The starting design is an antibody Fv directed at the UPF0102 protein ED559_09600 from Phycisphaerales. Every structure and binding outcome here is a computer prediction, and none has been measured.

Target sequence: MLRFLAKDSSVGARGERTAARWLKKQGYRVMGRNVRVGVGEADIVCLAPDKKTIVIVEVKARIALKQDGPRPERNVGCRKQQKLRSVARSVARKLDLEDRPLRIDVVGIEFIENQRKPVVRHHPSAVSG

Starting design: VH: EVQLVESGGGLVQPGGSLRLSCAASGFTFSNLGMHWVRQAPGKGLEWVAYIADLFGITSYADSVKGRFTISADTSKNTAYLQMNSLRAEDTAVYYCARDDSDDIFTSNLYYWGQGTLVTVSS VL: DIQMTQSPSSLSASVGDRVTITCRASQSIDNELAWYQQKPGKAPKLLIYSASSLQSGVPSRFSGSRSGTDFTLTISSLQPEDFATYYCQQYERNRWTFGQGTKVEIK

The two are predicted to dock like this:
């Protein structure tokens, strides 16, 4: 029986925690998770290793039997991209950091059954604008 | 158990300088995030400055921008407010304050110091 | 910047009275508003966060509510220790602003 993945805190929360830990290992500094702004929310907000760029991270996670199916982070639709751009601008305004470089990344997480380490794919600047 | 202790206040002439310190103890937060809030005698609260040093973030009220500089020394768990070109209207009790979280988006001020008085007078 | 307009600037009340203080934001701040109590010579004390969430250790006679950009602090039955000045503060942005304060005095 396939698990319902939308809004399920076990998979989504695990994915976000995994992405945050992975980003920290890559030199990112996490400012907040599940950040709500008036126009929506961001899964992770962090500072890039350059210590200047504010990064909004969209996390896509799923559980898989093996690593040969569709990637969870495949094309983010146009409507979702527009939402992420609006969220990113609102985050910058909220932080009073509108003069900082702003970037929107996507991180894909696959939890492969019978594997300890998930597959992590980081797509910097996956959403332009 | 969490304590914030301000120091460095005193009497100073207009145009002078003063450095305030806010020593933090009793918490395990990884981000030394700190606000300075001031209160002129008989007046309300005014936010002055904010630092989240882990993230390279500083912010200032328009009334102090260019004259005041906030900084932090995480090895000493201490935030500083360097106040230059002081004016009579800077006379106030200066508090340091912060929330009880490393998440910089939940900035309601839970912890407060006792305040330190700065008097700018000829 | 987001302006917080607090009213009244002062009020007189007796022990046992219901007291209501309002704060209006000049633009939407969602529920990112806090209420503080301050007694003379002391640092402010956080009472309410997220517009309506009571801080741990604060008596249940204090409550907060929101209607759009209007926020209300209510003390259901005023006690002698509640005579103080009350401030609202928005934290929707990293340019924090306080209301001007409401002094609650003994009648």
């Amino acid at each position: 029986m396939l698990r319902f993945l939308a809004k399920d805190s076990s998979v989504g929360a695990r994915g976000e925690r995994t992405a945050a830990r992975w980003l920290k290992k890559q030199g990112y500094r996490v400012m907040g998770r599940n950040v709500r702004v008036g126009v929506g929310e961001a899964d992770i907000v962090c500072l890039a290793p350059d210590k200047k760029t504010i990064v909004i991270v969209e996390v896509k996670a799923r559980i898989a039997l093996k690593q040969d199916g569709p990637r969870p982070e495949r094309n983010v639709g146009c409507r979702k991209q527009q939402k992420l751009r609006s969220v990113a601008r609102s985050v910058a305004r909220k932080l009073d950091l509108e003069d900082r470089p702003l970037r929107i990344d996507v991180v894909g997480i696959e939890f492969i059954e019978n594997q300890r380490k998930p597959v992590v794919r980081h797509h910097p600047s996956a959403v332009s604008g | 158990e969490v304590q914030l202790v301000e120091s460095g206040g005193g009497l100073v002439q207009p145009g002078g300088s003063l450095r305030l310190s806010c020593a933090a103890s009793g918490f395990t937060f990884s981000n030394l995030g700190m606000h300075w809030v001031r209160q002129a005698p008989g007046k309300g609260l005014e936010w002055v400055a904010y630092i989240a040093d882990l993230f390279g973030i500083t912010s200032y009220a328009d009334s102090v921008k260019g004259r005041f500089t906030i900084s932090a020394d995480t090895s000493k768990n201490t935030a500083y407010l360097q106040m230059n070109s002081l004016r009579a209207e800077d006379t106030a009790v200066y508090y340091c304050a912060r929330d009880d979280s490393d998440d910089i988006f939940t900035s309601n001020l839970y912890y407060w110091g006792q305040g330190t008085l700065v008097t700018v007078s000829s | 910047d987001i302006q917080m307009t607090q009213s009244p600037s002062s009020l007189s009340a007796s022990v046992g009275d219901r007291v209501t203080i309002t704060c209006r934001a000049s633009q939407s701040i969602d529920n990112e508003l806090a209420w503080y109590q301050q007694k003379p010579g002391k640092a402010p004390k956080l009472l309410i966060y997220s517009a309506s969430s009571l801080q741990s250790g604060v008596p249940s006679r204090f409550s907060g509510s929101r209607s759009g950009t209007d926020f209300t602090l209510t003390i259901s039955s005023l006690q002698p220790e509640d005579f103080a000045t009350y401030y609202c503060q928005q934290y929707e942005r990293n340019r924090w602003t306080f209301g001007q304060g409401t002094k609650v005095e003994i009648k």

Numbering runs sequentially along each chain. Binder residues are labelled VH or VL, and all others belong to the target.

In CDR-H2, VH Leu54 and Phe55 lie against the target strand that carries Arg29, Val30 and Met31. In CDR-H3, VH Ile104 pairs its backbone with Met31, while VH Phe105 sits between the target's strands and the helix bearing Val91, Lys94 and Leu95. The light chain meets the end of that helix, where VL Glu32 forms a salt bridge with Lys94. Each variant is compared with its parent, the best design so far.

## VH 54 and 107

VH Leu54 rests on Arg29 and hydrogen-bonds to it through its backbone, while VH Ser107 has no steady target contact. After VH Leu54Tyr and Ser107Gly, how well does the design bind?

Better, the prediction says, and this variant becomes the parent. VH Tyr54 keeps both interactions, and VH Gly107 stays off the target. An aromatic ring may suit arginine's flat charged group, but the contacts do not show which swap helps.

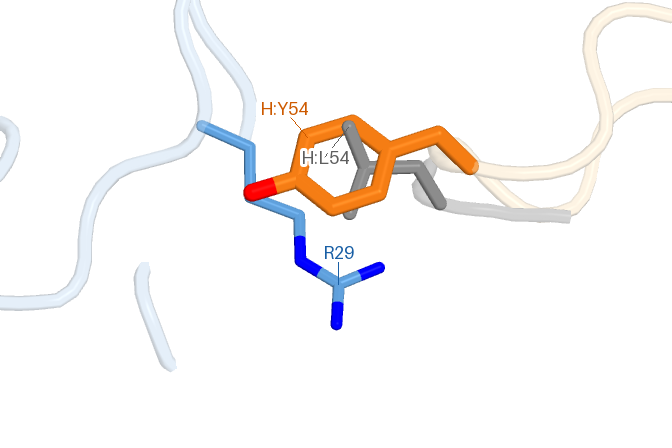
VH Leu54Tyr beside Arg29, with the old side chain gray, the new one orange and the target blue. The close-ups each come from a single predicted structure, whose polar contacts are dashed; only those that persist from model to model count as bonds in the text.

## VH 55 and 100, VL 94

VH Phe55 covers Arg29, Val30 and Met31, and VH Asp100 has no lasting contact. VL Asn94 pairs backbones with Lys94 and touches Asp96. What happens with VH Phe55Asp, VH Asp100Leu and VL Asn94Val?

Predicted binding falls sharply. VH Asp55 forms a salt bridge with Arg29 but gives up the ring's packing, and VH Tyr54 loses its hydrogen bond. VL Val94 adds contact with Leu95. Uncovering the nonpolar strand surface is the likeliest cost.

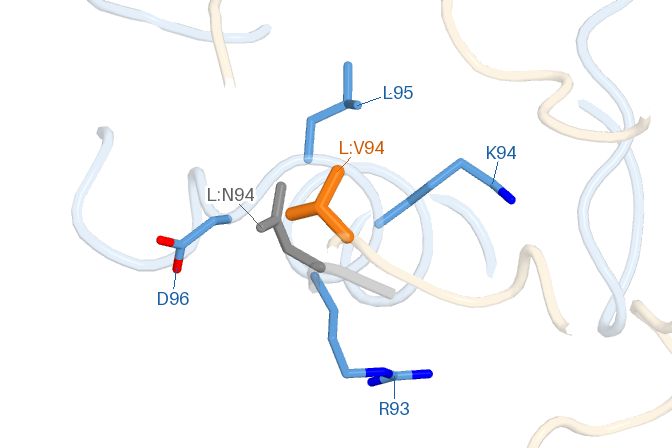
VL Asn94Val with target Arg93, Lys94, Leu95 and Asp96.

## VH 57, 100 and 103

VH Ile57 leans on Leu97, VH Asp100 is off the interface, and VH Asp103 grazes Met31, Gly32 and Val35. Do VH Ile57Asp, Asp100Tyr and Asp103Leu gain or lose affinity?

They lose a great deal of predicted affinity. No reliable pose emerges, so there are no new contacts to read. Placing a charge against Leu97 is plausibly unfavorable, though either CDR-H3 swap could also be responsible.

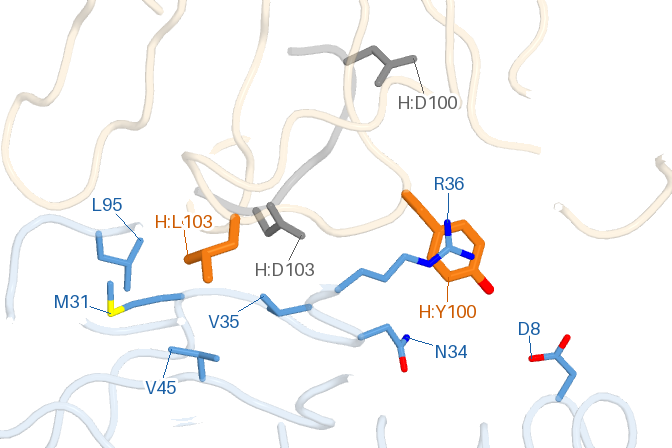
VH Asp103Leu and Asp100Tyr, with target residues including Met31, Asn34, Val35 and Arg36.

## VH 103, VL 94

VH Asp103 only brushes the target, and VL Asn94 meets Lys94 and Asp96. Do VH Asp103Asn and VL Asn94Val make the association less stable?

No, it is predicted to become more stable, and both swaps carry forward. VH Asn103 settles on Gly32. VL Val94 keeps the backbone pairing and adds packing on Leu95. Removing a charge beside an uncharged surface and putting valine against leucine could each contribute.

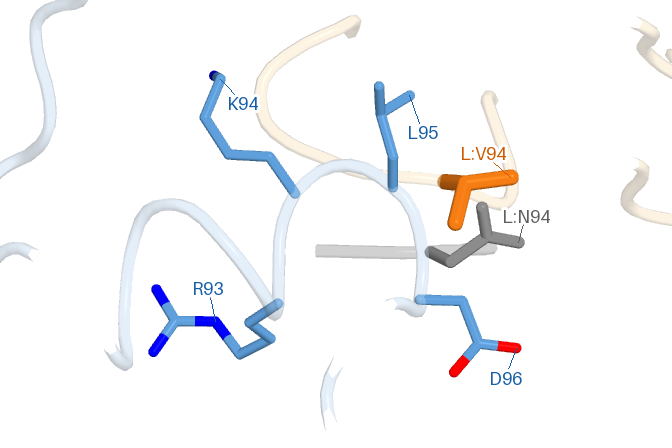
VL Asn94Val beside the target stretch from Arg93 to Asp96.

## VH 56, 100 and 102

The backbone of VH Gly56 hydrogen-bonds to Arg100. VH Asp100 holds no contact, and VH Asp102 skims Met31. How does binding fare after VH Gly56Ser, Asp100Leu and Asp102Pro?

It is probably weaker, and the parent stays. VH Ser56 keeps the bond, VH Pro102 still skims Met31, and VH Tyr50 gains contact with Leu95. The contacts do not explain the decline; the leucine or proline may disturb the shape of CDR-H3.

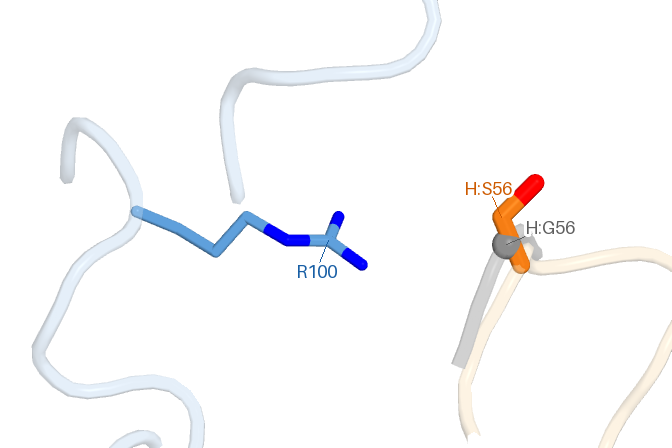
VH Gly56Ser next to target Arg100.

## VH 54 and 103

VH Tyr54 lies on Arg29, and VH Asn103 on Gly32. What do VH Tyr54Gly and Asn103Ser do to binding?

Predicted binding stays about level, so the parent is kept. VH Gly54 retains the backbone bond without the packing, and VH Ser103 makes only glancing contact. New interactions, including backbone pairing between VH Asp102 and Arg33, may compensate. The ring at VH 54 appears dispensable here.

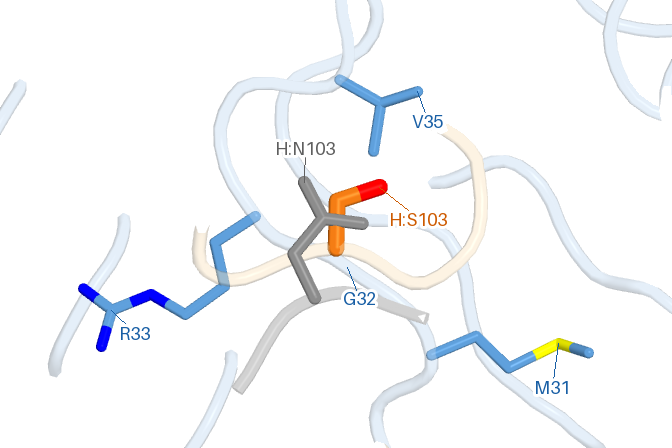
VH Asn103Ser with target Met31, Gly32, Arg33 and Val35.

## VH 55 and 102

VH Phe55 spans Arg29, Val30, Met31 and Leu47, while VH Asp102 hardly reaches Met31. Does affinity rise or fall with VH Phe55Trp and Asp102Tyr?

It falls steeply in the prediction. VH Trp55 no longer lies on Arg29, and VH Tyr102 reaches Leu2. VL Glu32 gains contacts, but VL Glu92 loses its backbone bond to Lys94. The bulkier rings may push the binder out of its best fit.

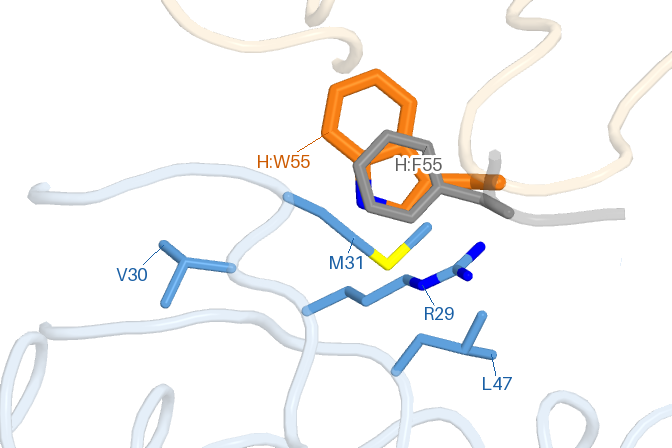
VH Phe55Trp against target Arg29, Val30, Met31 and Leu47.

## VL 91 and 94

VL Tyr91 grazes Lys94. VL Val94 pairs backbones with that lysine and touches Leu95 and Asp96. Do VL Tyr91Arg and Val94Leu destabilize the complex?

Yes, the modelled complex is less stable. VL Arg91 finds no steady partner, and VL Leu94 keeps only Leu95. Both VL 92 and VL 94 lose their backbone bonds to Lys94, which seems to outweigh new salt bridges from VL Arg93 to Asp96 and Glu98.

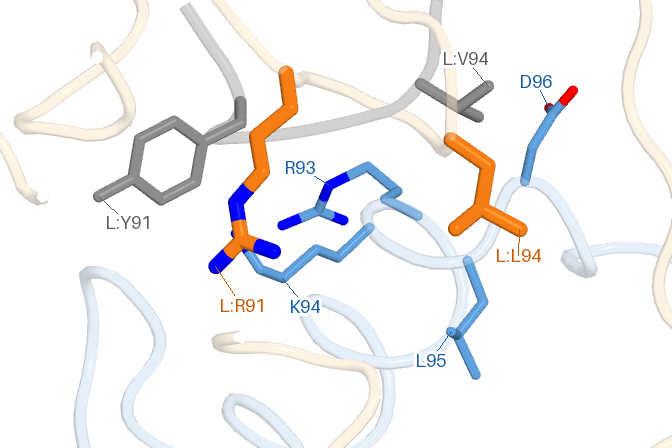
VL Val94Leu and Tyr91Arg near target Arg93, Lys94, Leu95 and Asp96.

## VH 30, 106 and 110

VH Ser30, Thr106 and Tyr110 all lack steady target contacts. How well does the design bind after VH Ser30Asp, Thr106Ser and Tyr110Ala?

Probably less well than its parent. The only new contact is a faint one between VH Ser106 and Lys94, which does not account for the loss. The replaced residues may help support the loops.

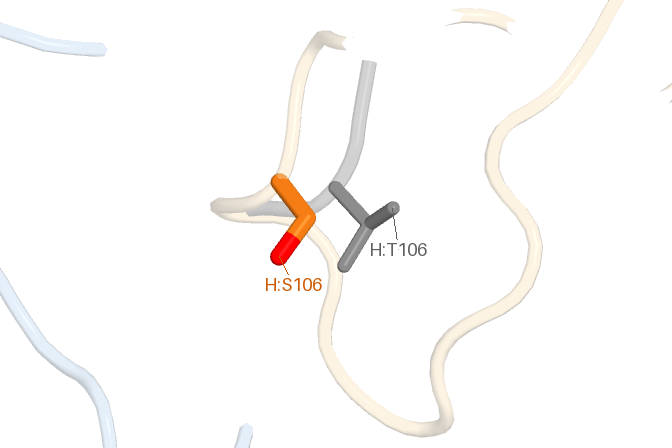
VH Thr106Ser, with no target residue close enough to draw.

## VH 55 and 56, VL 93

VH Phe55 covers the strand surface, and VH Gly56 bonds to Arg100. VL Arg93 touches Lys94 and the like-charged target Arg93. What follows from VH Phe55Leu, VH Gly56Asp and VL Arg93Leu?

Computed binding decreases greatly. VH Leu55 packs on just Met31 and Leu47, and takes over the backbone bond to Arg100, which VH Asp56 scarcely reaches. VL Leu93 removes the like-charge pairing, but VL Glu32 loses its salt bridge. That loss and the thinner packing probably outweigh any relief.

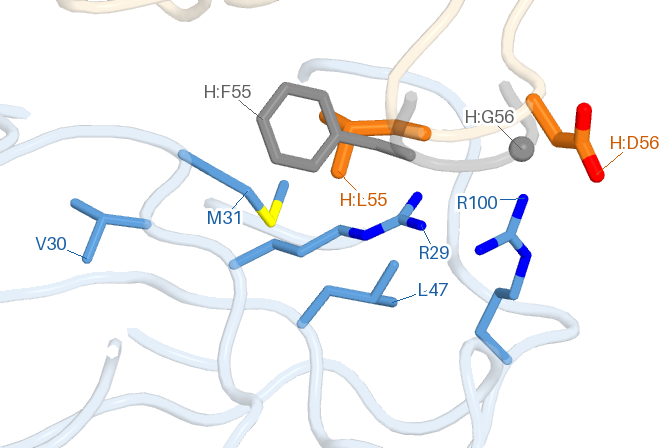
VH Phe55Leu and Gly56Asp with target Arg29, Val30, Met31, Leu47 and Arg100.

## VH 54, 55 and 105

VH Tyr54 and Phe55 both lie on Arg29. VH Phe105 nestles among Met31, Val35, Val45, Val91, Lys94 and Leu95. Is affinity gained or lost with VH Tyr54Asp, Phe55Thr and Phe105Leu?

A large loss is predicted. VH Asp53 and Asp54 form salt bridges with Arg29, but VH Thr55 touches only that arginine, VH Leu105 misses Met31, and the bond to Arg100 disappears. Again, charge pairing seems a poor replacement for nonpolar packing.

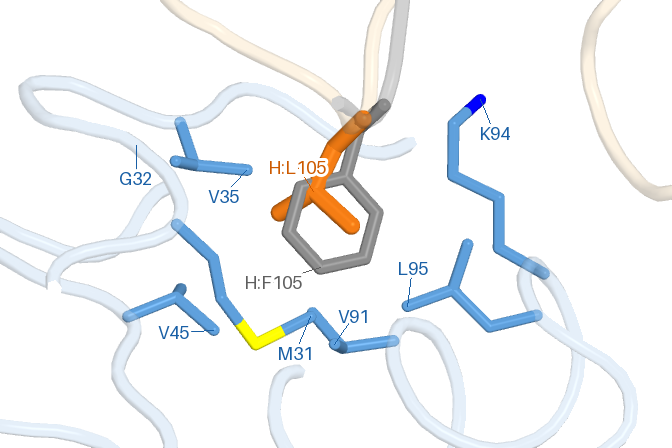
VH Phe105Leu among target Met31, Val35, Val45, Val91, Lys94 and Leu95.

## VH 105, VL 91

VH Phe105 fills the pocket between strands and helix, and VL Tyr91 brushes Lys94. Do VH Phe105Ala and VL Tyr91Asp loosen the association?

Yes, greatly, according to the prediction. The pose shifts, and VH Ala105 barely reaches the pocket walls. VL Asp91 gains a salt bridge and a backbone bond to Lys94, but these apparently cannot repay an emptied hydrophobic pocket.

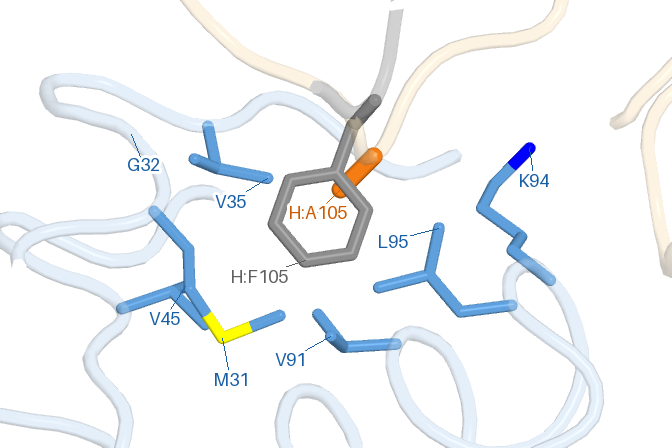
VH Phe105Ala with target Met31, Val35, Val45, Val91, Lys94 and Leu95.

## VH 31, 52 and 56

VH Asn31 and Ala52 make no steady contact, and VH Gly56 bonds to Arg100. After VH Asn31Asp, Ala52Tyr and Gly56Ser, how well does the design bind?

Probably better, and this variant becomes the parent. VH Asp31 and Tyr52 stay off the target, and VH Ser56 keeps the bond. Nearby, VH Tyr50 now packs on Leu95 and hydrogen-bonds to its backbone, while VH Ile57 reaches Met31. The benefit looks indirect, perhaps a better-seated CDR-H2, and cannot be assigned to one swap.

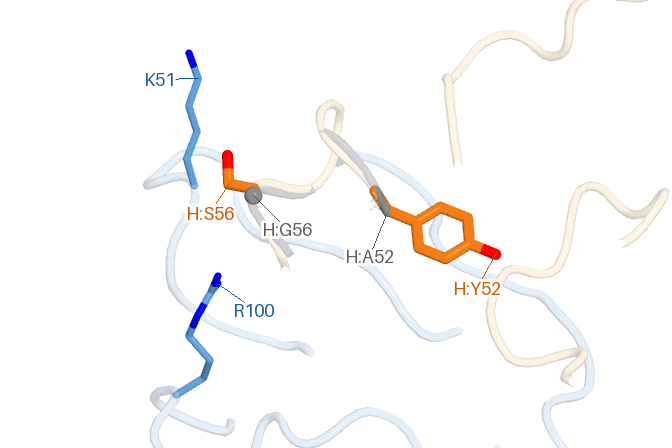
VH Gly56Ser and Ala52Tyr with target Lys51 and Arg100.

## VH 103 and VL 94 revisited

VH Asn103 rests on Gly32, while VL Val94 pairs backbones with Lys94 and touches Leu95. What happens with VH Asn103Asp and VL Val94Leu?

Predicted binding drops a long way. VL Leu94 keeps those interactions and adds Asp96, but VH Asp103 loses hold of the target. VH Ile104 also loses its pairing with Met31, and VL Tyr91 its backbone bond to Lys94. The restored charge may unsettle CDR-H3, although the larger leucine could share the blame.

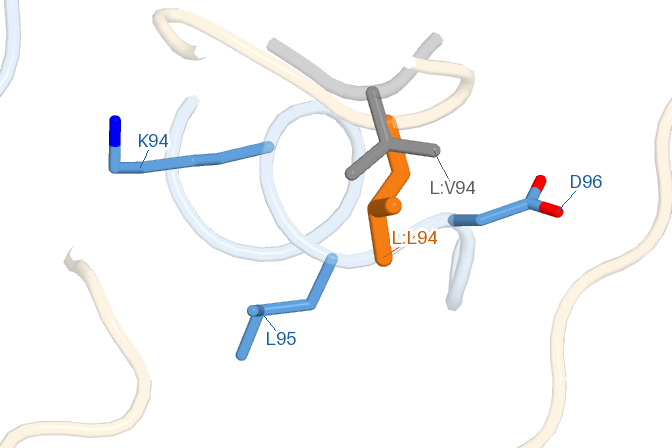
VL Val94Leu beside target Lys94, Leu95 and Asp96.

## VH 55 and 56

VH Phe55 lies across Arg29, Val30, Met31 and Leu47, and VH Ser56 bonds to Arg100. Do VH Phe55Tyr and Ser56Gly gain or lose affinity?

Neither; predicted affinity is about unchanged, and the parent stays. VH Tyr55 preserves the packing and adds a hydrogen bond to the Val30 backbone, while VH Gly56 still bonds to Arg100. VH Ile57 loses Met31, and VL Glu92 its bond to Lys94. A ring of similar size seems to serve equally well.

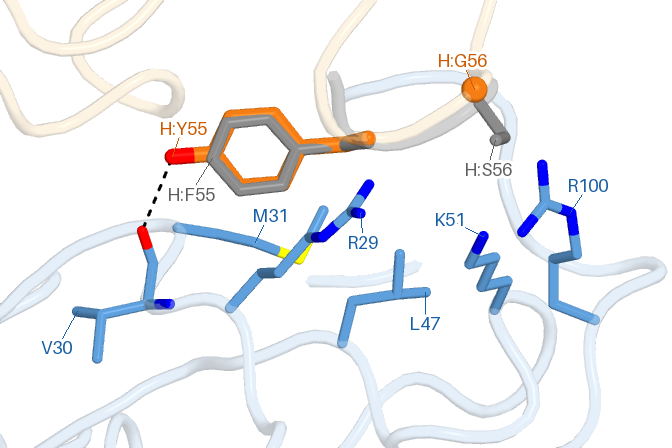
VH Phe55Tyr and Ser56Gly with target Arg29, Val30, Met31, Leu47, Lys51 and Arg100.

## VH 50 and 105

VH Tyr50 packs on Leu95 and bonds to its backbone, and VH Phe105 occupies the pocket. Do VH Tyr50Gln and Phe105Val make the complex less stable?

Yes, it is predicted to be far less stable. VH Gln50 bonds to the Lys94 backbone instead, and VH Val105 touches only Lys94 and Leu95. The pose shifts, and VL Glu92 and Val94 lose their bonds to Lys94. Valine is probably too short to anchor the pocket.

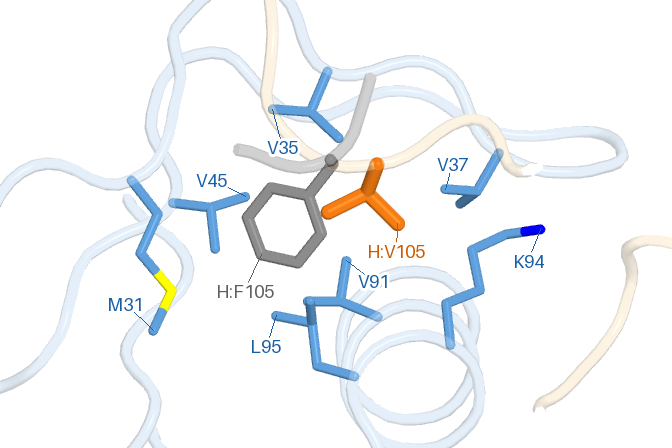
VH Phe105Val with target Met31, Val35, Val37, Val45, Val91, Lys94 and Leu95.

## What the target wants

The best design carries VH Asn31Asp, Ala52Tyr, Leu54Tyr, Gly56Ser, Asp103Asn and Ser107Gly, plus VL Asn94Val. It is predicted to bind far better than the start, with a confidently modelled interface.

Final design: VH: EVQLVESGGGLVQPGGSLRLSCAASGFTFSDLGMHWVRQAPGKGLEWVAYIYDYFSITSYADSVKGRFTISADTSKNTAYLQMNSLRAEDTAVYYCARDDSDNIFTGNLYYWGQGTLVTVSS VL: DIQMTQSPSSLSASVGDRVTITCRASQSIDNELAWYQQKPGKAPKLLIYSASSLQSGVPSRFSGSRSGTDFTLTISSLQPEDFATYYCQQYERVRWTFGQGTKVEIK

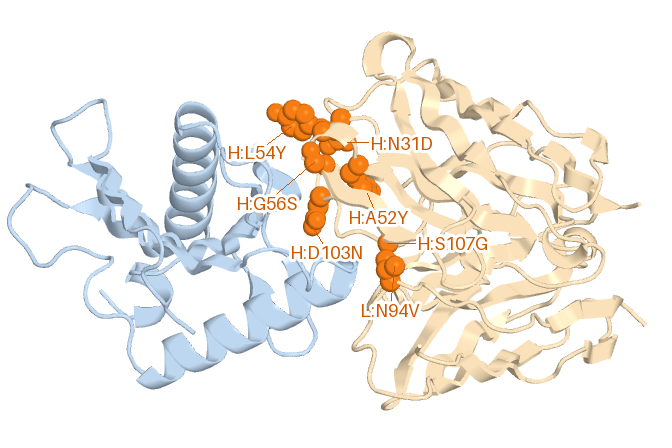
The whole final complex, with the target pale blue, the binder pale orange and the changed side chains as orange spheres.

The predictions favor two aromatic anchors: phenylalanine at VH 105 in the pocket between strands and helix, and phenylalanine or tyrosine at VH 55 over Arg29, Val30, Met31 and Leu47. Around them, they favor nonpolar packing from VH Tyr50, Ile57 and Ile104 and VL Val94, with a small, neutral, polar residue at VH 103. Lys94 is best held by the VL Glu32 salt bridge and the CDR-L3 backbone. VH 54 and 56 bond through their backbones and allow some choice of side chain.

The predictions disfavor shrinking either anchor, placing tryptophan at VH 55 or leucine at VL 94, and trading packing for salt bridges. Replacing VH Asp100 also accompanies only losses, although it has no steady target contact. Because every variant combines swaps, these preferences are inferred from patterns across them.